# Design review: a minibinder for a bacterial VRR-NUC domain-containing protein

Target, a bacterial VRR-NUC domain-containing protein: MNDMAHLDSLTSGDLHEEPIFLVRGPTAIPKSPEIVRQQQFRNLMRAAAPSVMVFANANAGKRNPLLARKEGIRGGVFDMTVAWSERCIAFVEMKGFDKRGHAGELQQNQIDWGNSMHRLGFPVACFFDPVEAIDWLREVGCPIRNMR

Starting binder: SNSIIKKLIKILMDLAADNSPMRQLVNMLQGAFEDIDEDDEDEKQKLQSILKSLLPKIQKAKAKKKKKKKKKKKKK

The two are predicted to dock like this:
């Protein structure tokens, strides 16, 4: 059996895959929305890691949907990209709680996309807690200062 | 600046397979580039760095597929 051919068949998607990247469960208190947690993450990175490039779809509020963006969203592309060198890039999905207190879930297209990036060798993870995301990024080599 | 980013996007689009996860990412980044303020060079530099980081990964995946094709040909 060829390991590379076996890996290719696993990505063909005849079954609903589970995440093969790190997924940390919800942190209940406080139950803040996804956008608040994304902003907290970016603020922490700006303060503790000014040399690290954090690129997010946060400025999309001025954009109208285009075919390219709609295709990216339909494809499950994670909303946050973190780069700290020409060869080091990681993908982070941040989840939060809705107004009724329900925890956000990874959709299947996000799982499929994240698994594909993980197989390509990118660090990939999903968090509710911005601090846990920062700790994980430090573990994968991101140059984040120890501020306390 | 703008011209380097546009060239990188074109190269990545030409290398990425249709409907691939990488193609989906590059499409998202192209849309994000269109939303960056014209004078925001810091954000443009972030995008340029991200695009440069993708290039060796997509080239590596393409080389792996080429080796797979050679092995098939050898079995004939």
């Amino acid at each position: 059996m060829n390991d590379m051919a076996h890996l290719d068949s696993l990505t063909s998607g005849d079954l609903h895959e589970e995440p093969i990247f790190l997924v940390r469960g919800p942190t209940a208190i406080p139950k803040s929305p996804e956008i608040v947690r994304q902003q907290q993450f970016r603020n922490l990175m700006r303060a503790a890691a000014p040399s690290v490039m954090v690129f997010a779809n946060a400025n999309a509020g001025k954009r109208n949907p285009l075919l390219a963006r709609k295709e990216g969203i339909r494809g499950g592309v994670f909303d946050m990209t973190v780069a700290w060198s020409e060869r080091c890039i990681a993908f982070v999905e941040m989840k939060g709680f809705d107004k009724r207190g329900h925890a956000g879930e990874l959709q299947q297209n996000q799982i499929d996309w994240g698994n594909s990036m993980h197989r390509l060798g990118f660090p990939v993870a999903c968090f509710f807690d911005p601090v846990e995301a920062i700790d994980w990024l430090r573990e994968v080599g991101c140059p984040i200062r120890n501020m306390r | 600046s703008n011209s380097i980013i546009k060239k990188l996007i074109k190269i990545l689009m030409d290398l990425a397979a249709d409907n691939s996860p990488m193609r989906q990412l590059v499409n998202m980044l192209q849309g994000a580039f269109e939303d960056i303020d014209e004078d925001d060079e810091d954000e443009k530099q972030k995008l340029q760095s991200i695009l440069k980081s993708l290039l060796p990964k997509i080239q590596k995946a393409k080389a792996k597929k080429k080796k797979k094709k050679k092995k098939k040909k050898k079995k004939k």

All structures here are predicted, and each binding outcome is computed from them rather than measured.

## 1. M28F and P56Q

The mutant carrying M28F and P56Q has weaker predicted binding than the starting design. Binder Met28, on helix 2, originally rests against target Asn57, Gly72 and Val77, while Pro56 on helix 3 has no stable partner. The mutant cannot be placed reliably on the target. A rigid ring may fit poorly where a flexible methionine lay, but the effects of the two edits cannot be separated. Neither is kept.

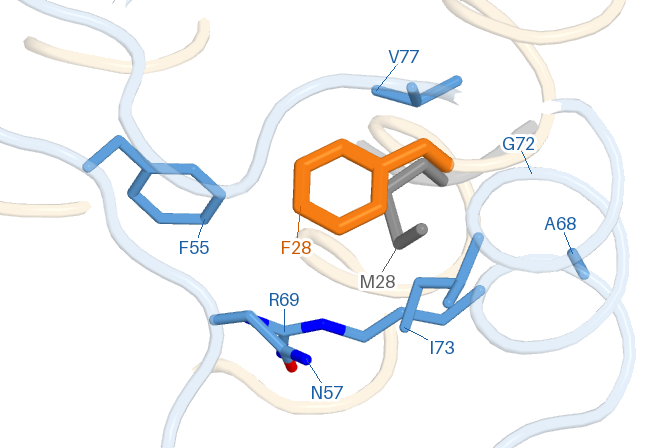
M28F near target Asn57, Gly72 and Val77, with the old side chain in gray, the new one in orange and target residues in blue. Dashes in these pictures mark polar contacts in a single prediction; the text goes by what most predictions agree on, which may be fewer bonds.

## 2. N2P

With N2P, computed binding is about the same. Position 2 lies at the start of binder helix 1, where neither asparagine nor proline makes lasting contact with the target. The starting design remains the best design so far.

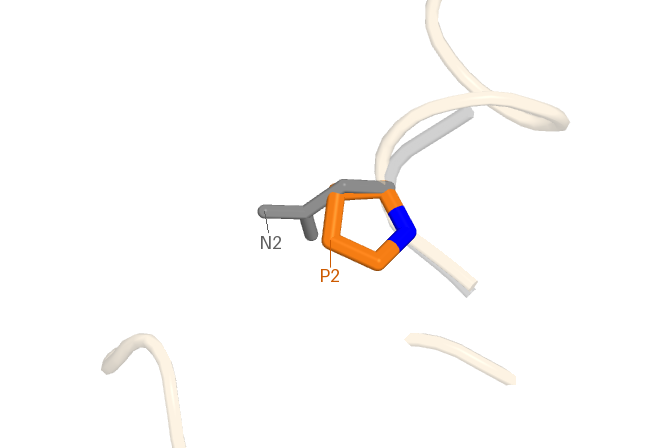
N2P, with no target residue near enough to be drawn.

## 3. P21K

P21K makes the binder less likely to bind, by the model. Pro21, on helix 2, lies against target Ser116 and hydrogen-bonds through its backbone to target Trp113. With lysine, the binder's placement becomes uncertain. A compact ring probably suits this close approach better than a long, charged chain, and proline stays.

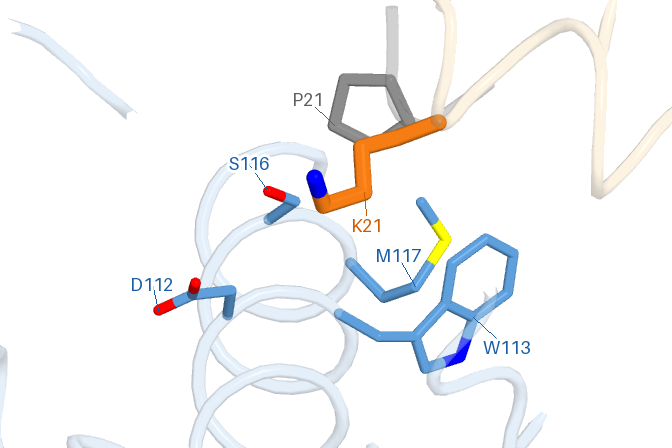
P21K beside target Trp113, Ser116 and Met117.

## 4. I50N

Computed binding goes down sharply with I50N. Binder Ile50, on helix 3, sits against a nonpolar patch formed by target Phe55, Ala83 and Ile89. The mutant yields no dependable complex, plausibly because burying an amide there costs it water without supplying hydrogen-bond partners. The edit is dropped.

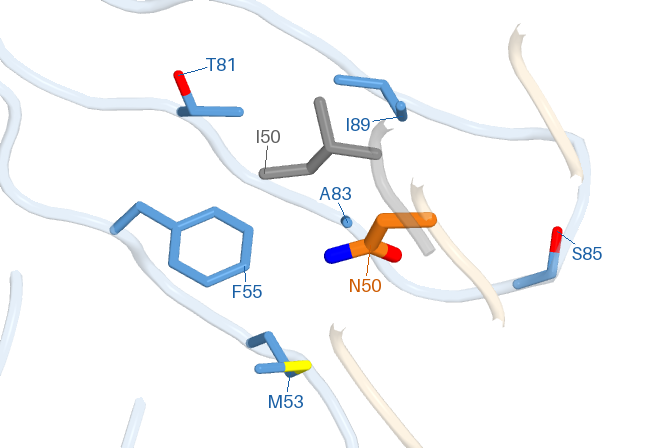
I50N among target Phe55, Thr81, Ala83 and Ile89.

## 5. I50L

I50L leaves predicted binding essentially unchanged. Leucine still meets target Phe55 and Ile89, and touches Thr81 in place of Ala83. Elsewhere, binder Ser53 loses its backbone-to-backbone hydrogen bond with target Glu86, and binder Leu54 leaves target Phe122. Set beside asparagine, this suggests that nonpolar character matters more than exact branching at position 50. Isoleucine is retained.

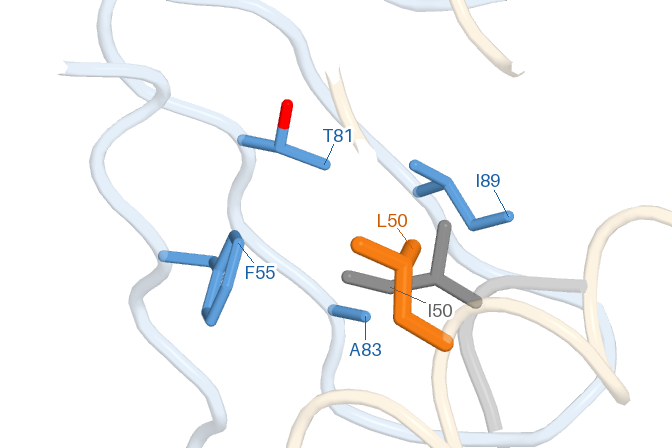
I50L with target Phe55, Thr81, Ala83 and Ile89.

## 6. A61V

By the model, the A61V mutant is about as likely to bind as the best design so far. Binder Ala61, on helix 3, only grazes target Leu120, whereas the larger valine settles against it. The backbone-to-backbone bond between binder Ser53 and target Glu86 is lost again. The added nonpolar contact brings no net benefit, and the edit is not kept.

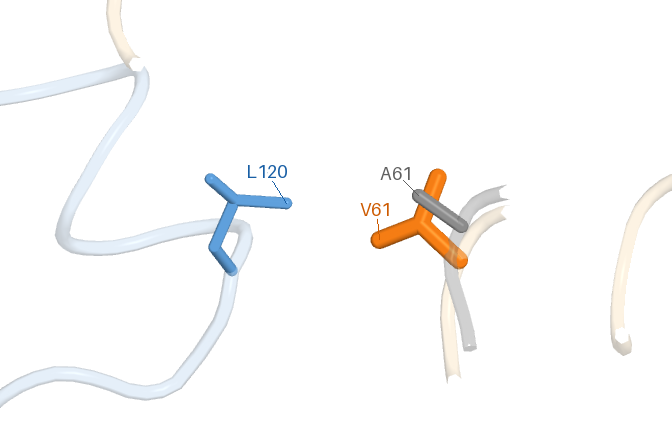
A61V next to target Leu120.

## 7. N27Q

Computed binding holds roughly level with N27Q. Binder Asn27, on helix 2, brushes target Glu71, and the longer glutamine makes only glancing contact with Ala68 and Glu71. Binder Met22 gains contact with target Met117, while the backbone-to-backbone bond from binder Ser53 to target Glu86 disappears. Position 27 appears peripheral and remains asparagine.

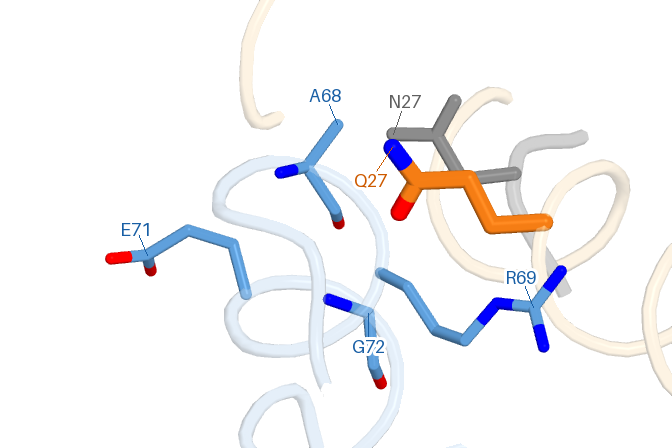
N27Q near target Ala68 and Glu71.

## 8. K46I

Predicted binding is weaker with K46I. Binder Lys46, on helix 3, leans on target Met53, a nonpolar neighbor that might be expected to suit isoleucine. The mutant has no reliable docked arrangement, however, and the contacts do not explain the loss. The starting design is still the best design so far.

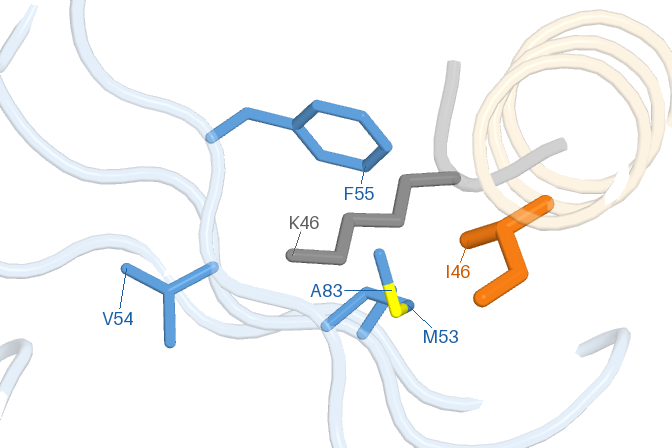
K46I beside target Met53, Val54 and Phe55.

## 9. L25Y and D35A

Together, L25Y and D35A make predicted binding stronger. Both sit on binder helix 2. Leu25 touches target Phe91 and Trp113; tyrosine keeps those aromatic partners, reaches Val77 and Thr81, and hydrogen-bonds to Thr81. A ring tipped with a hydroxyl seems well matched to a largely nonpolar site that contains a threonine. Binder Asp35 hardly reaches target Ala60, whereas Ala35 rests on target Arg63.

The binder also shifts, bringing its Pro21 against target Trp113 and its Met22 against target Met117. The tyrosine offers the more obvious explanation, but neither edit is tested alone. Both are carried forward.

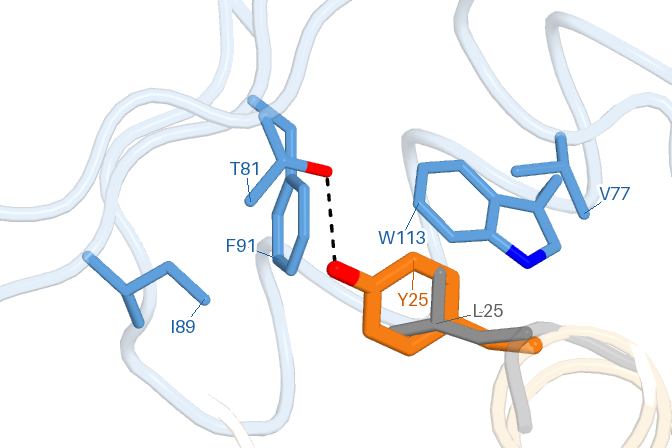
L25Y among target Val77, Thr81, Phe91 and Trp113.

## 10. S53I

Computed binding goes up with S53I. Binder Ser53, on helix 3, hydrogen-bonds to the backbone of target Glu86 and touches Arg87 and Ile89. Isoleucine gives up those bonds and lies along target Glu86, Arg87, Cys88 and Ile89.

The binder moves again: its Glu43 meets target Phe55, its Leu54 meets target Ile89, and its Lys57 hydrogen-bonds to the backbone of target Arg87. Among the contacts lost are binder Ala35 with target Arg63 and binder Lys46 with target Met53. Broader packing and the new seating apparently outweigh these losses. This mutant becomes the best design so far.

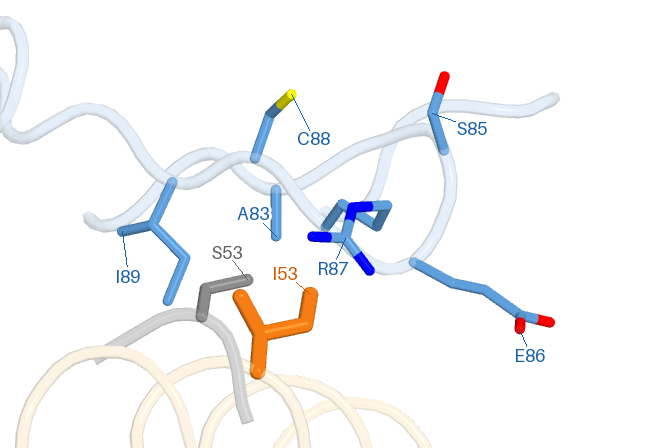
S53I alongside target Glu86, Arg87, Cys88 and Ile89.

## 11. I53V

The I53V mutant is far less likely to bind, by the model. Valine, one carbon smaller, keeps target Arg87 and Ile89 but no longer reaches Glu86 or Cys88. Binder Leu54 also leaves target Ile89, and binder Lys57 loses its bond to target Arg87. Isoleucine's extra reach may help seat this whole stretch of helix 3, so far as the contacts show. Ile53 stays.

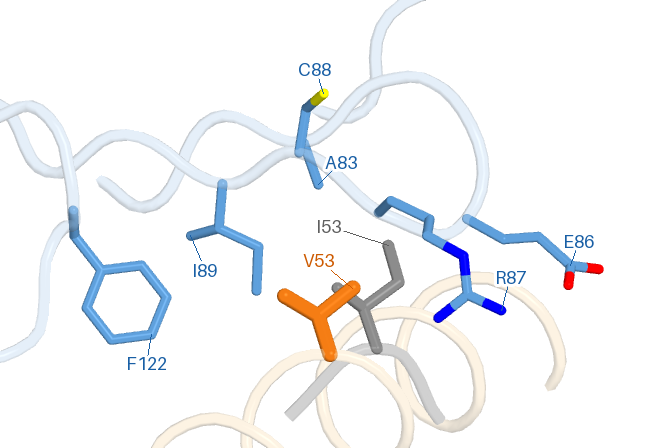
I53V with target Glu86, Arg87, Cys88 and Ile89.

## 12. L29F and L47R

Predicted binding is much weaker when L29F and L47R are combined. In the best design so far, Leu29 on helix 2 and Leu47 on helix 3 both press on target Phe55. No trustworthy complex emerges for the mutant. Phenylalanine could crowd the site, and arginine could bring an unpaired charge into it; either or both may be responsible. Both leucines are retained.

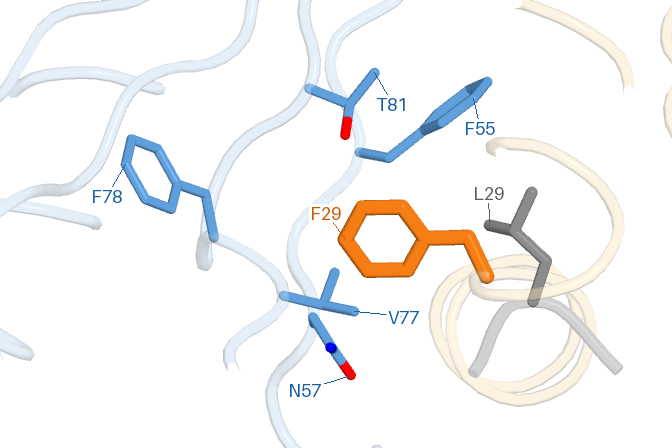
L29F near target Phe55, Asn57 and Val77.

## 13. I50V

I50V makes little difference to computed binding. In the binder's present orientation, Ile50 touches target Thr81, and valine does the same. This agrees with the leucine and asparagine mutants: the position seems to need an aliphatic side chain but to tolerate several shapes. The edit is not carried forward.

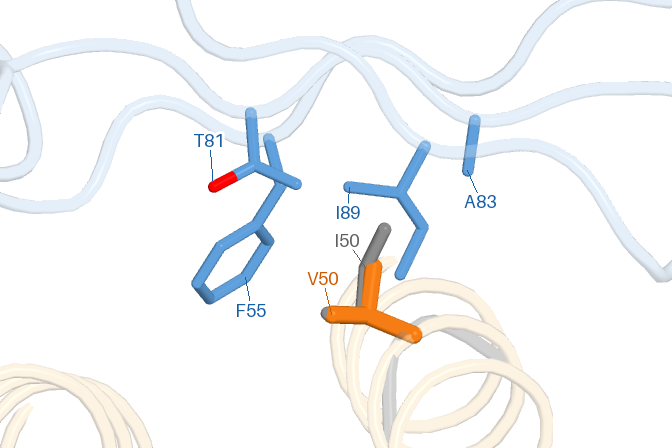
I50V near target Phe55, Thr81 and Ile89.

## 14. I53F

With I53F, computed binding goes down steeply. The ring contacts target Glu86, Arg87 and Ile89 but misses Cys88. As with valine, binder Leu54 parts from target Ile89 and binder Lys57 loses its bond to target Arg87. Binder Met22 also leaves target Phe122, and gains elsewhere do not compensate. Since smaller and larger nonpolar residues both fare poorly, shape probably governs position 53. Isoleucine is kept.

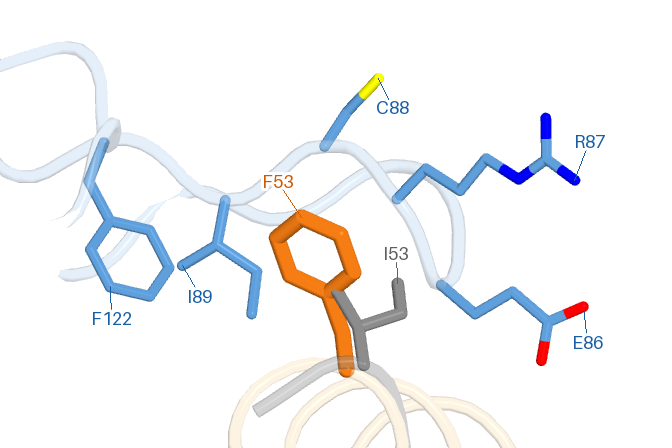
I53F near target Glu86, Arg87, Cys88 and Ile89, with the old binder superimposed on the new pose.

## 15. D37P

Predicted binding is much the same with D37P. Asp37, in a binder loop, forms a salt bridge with target Arg63, while proline has no persistent partner. Small gains appear elsewhere, including binder Asn27 against target Glu71. The salt bridge may contribute little, as is common for ion pairs near water, or the new packing may offset its loss. The edit is left out.

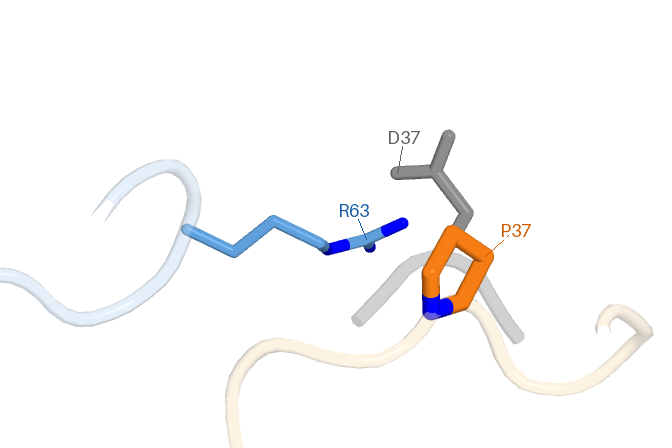
D37P beside target Arg63.

## 16. L29K

L29K leaves the binder much less likely to bind, by the model. Binder Leu29 lies against target Phe55, and with lysine there the complex cannot be predicted with confidence. The likely cause is the cost of burying a charge in a nonpolar contact. This single edit shows that position 29 is sensitive in its own right, and leucine stays.

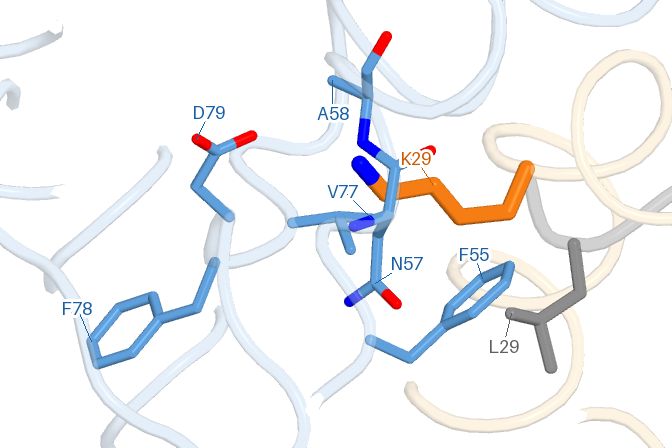
L29K near target Phe55, Asn57 and Val77, with the mutant superimposed on the earlier design's pose.

## 17. K46I

Made on the best design so far, K46I gives stronger predicted binding. Binder Lys46 now sits near target Arg42, placing two positive charges close together. Isoleucine removes that pairing and nestles against target Met53 and Phe55. Binder Pro21 gains target Met117, binder Gln24 trades target Gly75 for Trp113, and binder Leu54 loses target Phe122.

The same edit lowers computed binding in the starting design. The shifts that accompany the intervening edits have probably moved position 46 to where a nonpolar side chain is useful. This time the edit is kept.

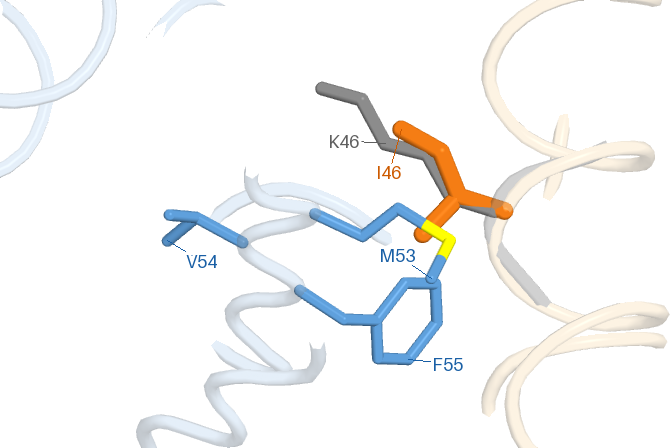
K46I with target Met53, Val54 and Phe55.

## 18. M28S

The M28S mutant is more likely to bind, by the model. Binder Met28 rests on target Asn57 and Val77; serine preserves the Val77 contact and forms a hydrogen bond with Asn57. A small hydroxyl side chain plausibly suits this partly polar spot better than a bulky nonpolar one. The M28F result fits that reading, though it includes a second edit. M28S is carried forward.

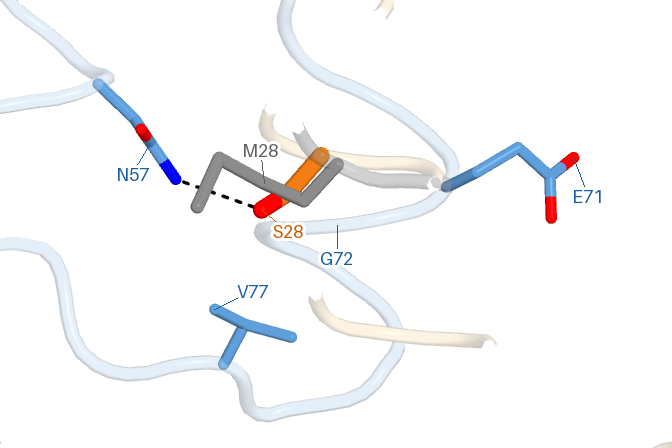
M28S beside target Asn57 and Val77.

## The final design

The best design overall combines L25Y, M28S, D35A, K46I and S53I, and its predicted binding is far stronger than that of the starting design, with a confidently modelled interface.

Final binder: SNSIIKKLIKILMDLAADNSPMRQYVNSLQGAFEAIDEDDEDEKQILQSILKILLPKIQKAKAKKKKKKKKKKKKK

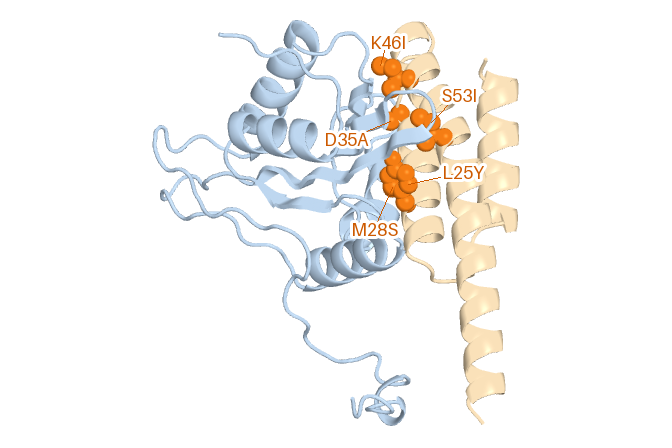
The whole final complex, with the target in pale blue, the binder in pale orange and side chains that differ from the start as orange spheres.

## What this target wants from a binder

The predictions favor a binder whose helices 2 and 3 cover the nonpolar surface around target Phe55. Binder Leu29, Ala32, Ile46, Leu47 and Ile50 all meet that ring, joined by Ile36 from the loop. Aliphatic side chains suit this area: position 50 accepts isoleucine, leucine or valine, while isoleucine at 46 helps only in the later, shifted design. Lysine at 29, asparagine at 50 and the pairing of L29F with L47R are strongly disfavored.

Along helix 2, the favored design keeps Pro21 close to target Trp113 and Ser116, and Met22 against target Met117 and Phe122. Its Tyr25, introduced together with Ala35, joins target Phe91 and Trp113 and bonds to Thr81. At binder position 28, the predictions prefer a small polar residue that can bond to target Asn57.

On helix 3, they favor isoleucine specifically at position 53, next to target Glu86 and Arg87, with binder Lys57 bonded to the Arg87 backbone. Valine and phenylalanine at 53 are best avoided. The edits tried at binder positions 2, 27, 37 and 61 leave computed binding about level, making these the likeliest places to tolerate change.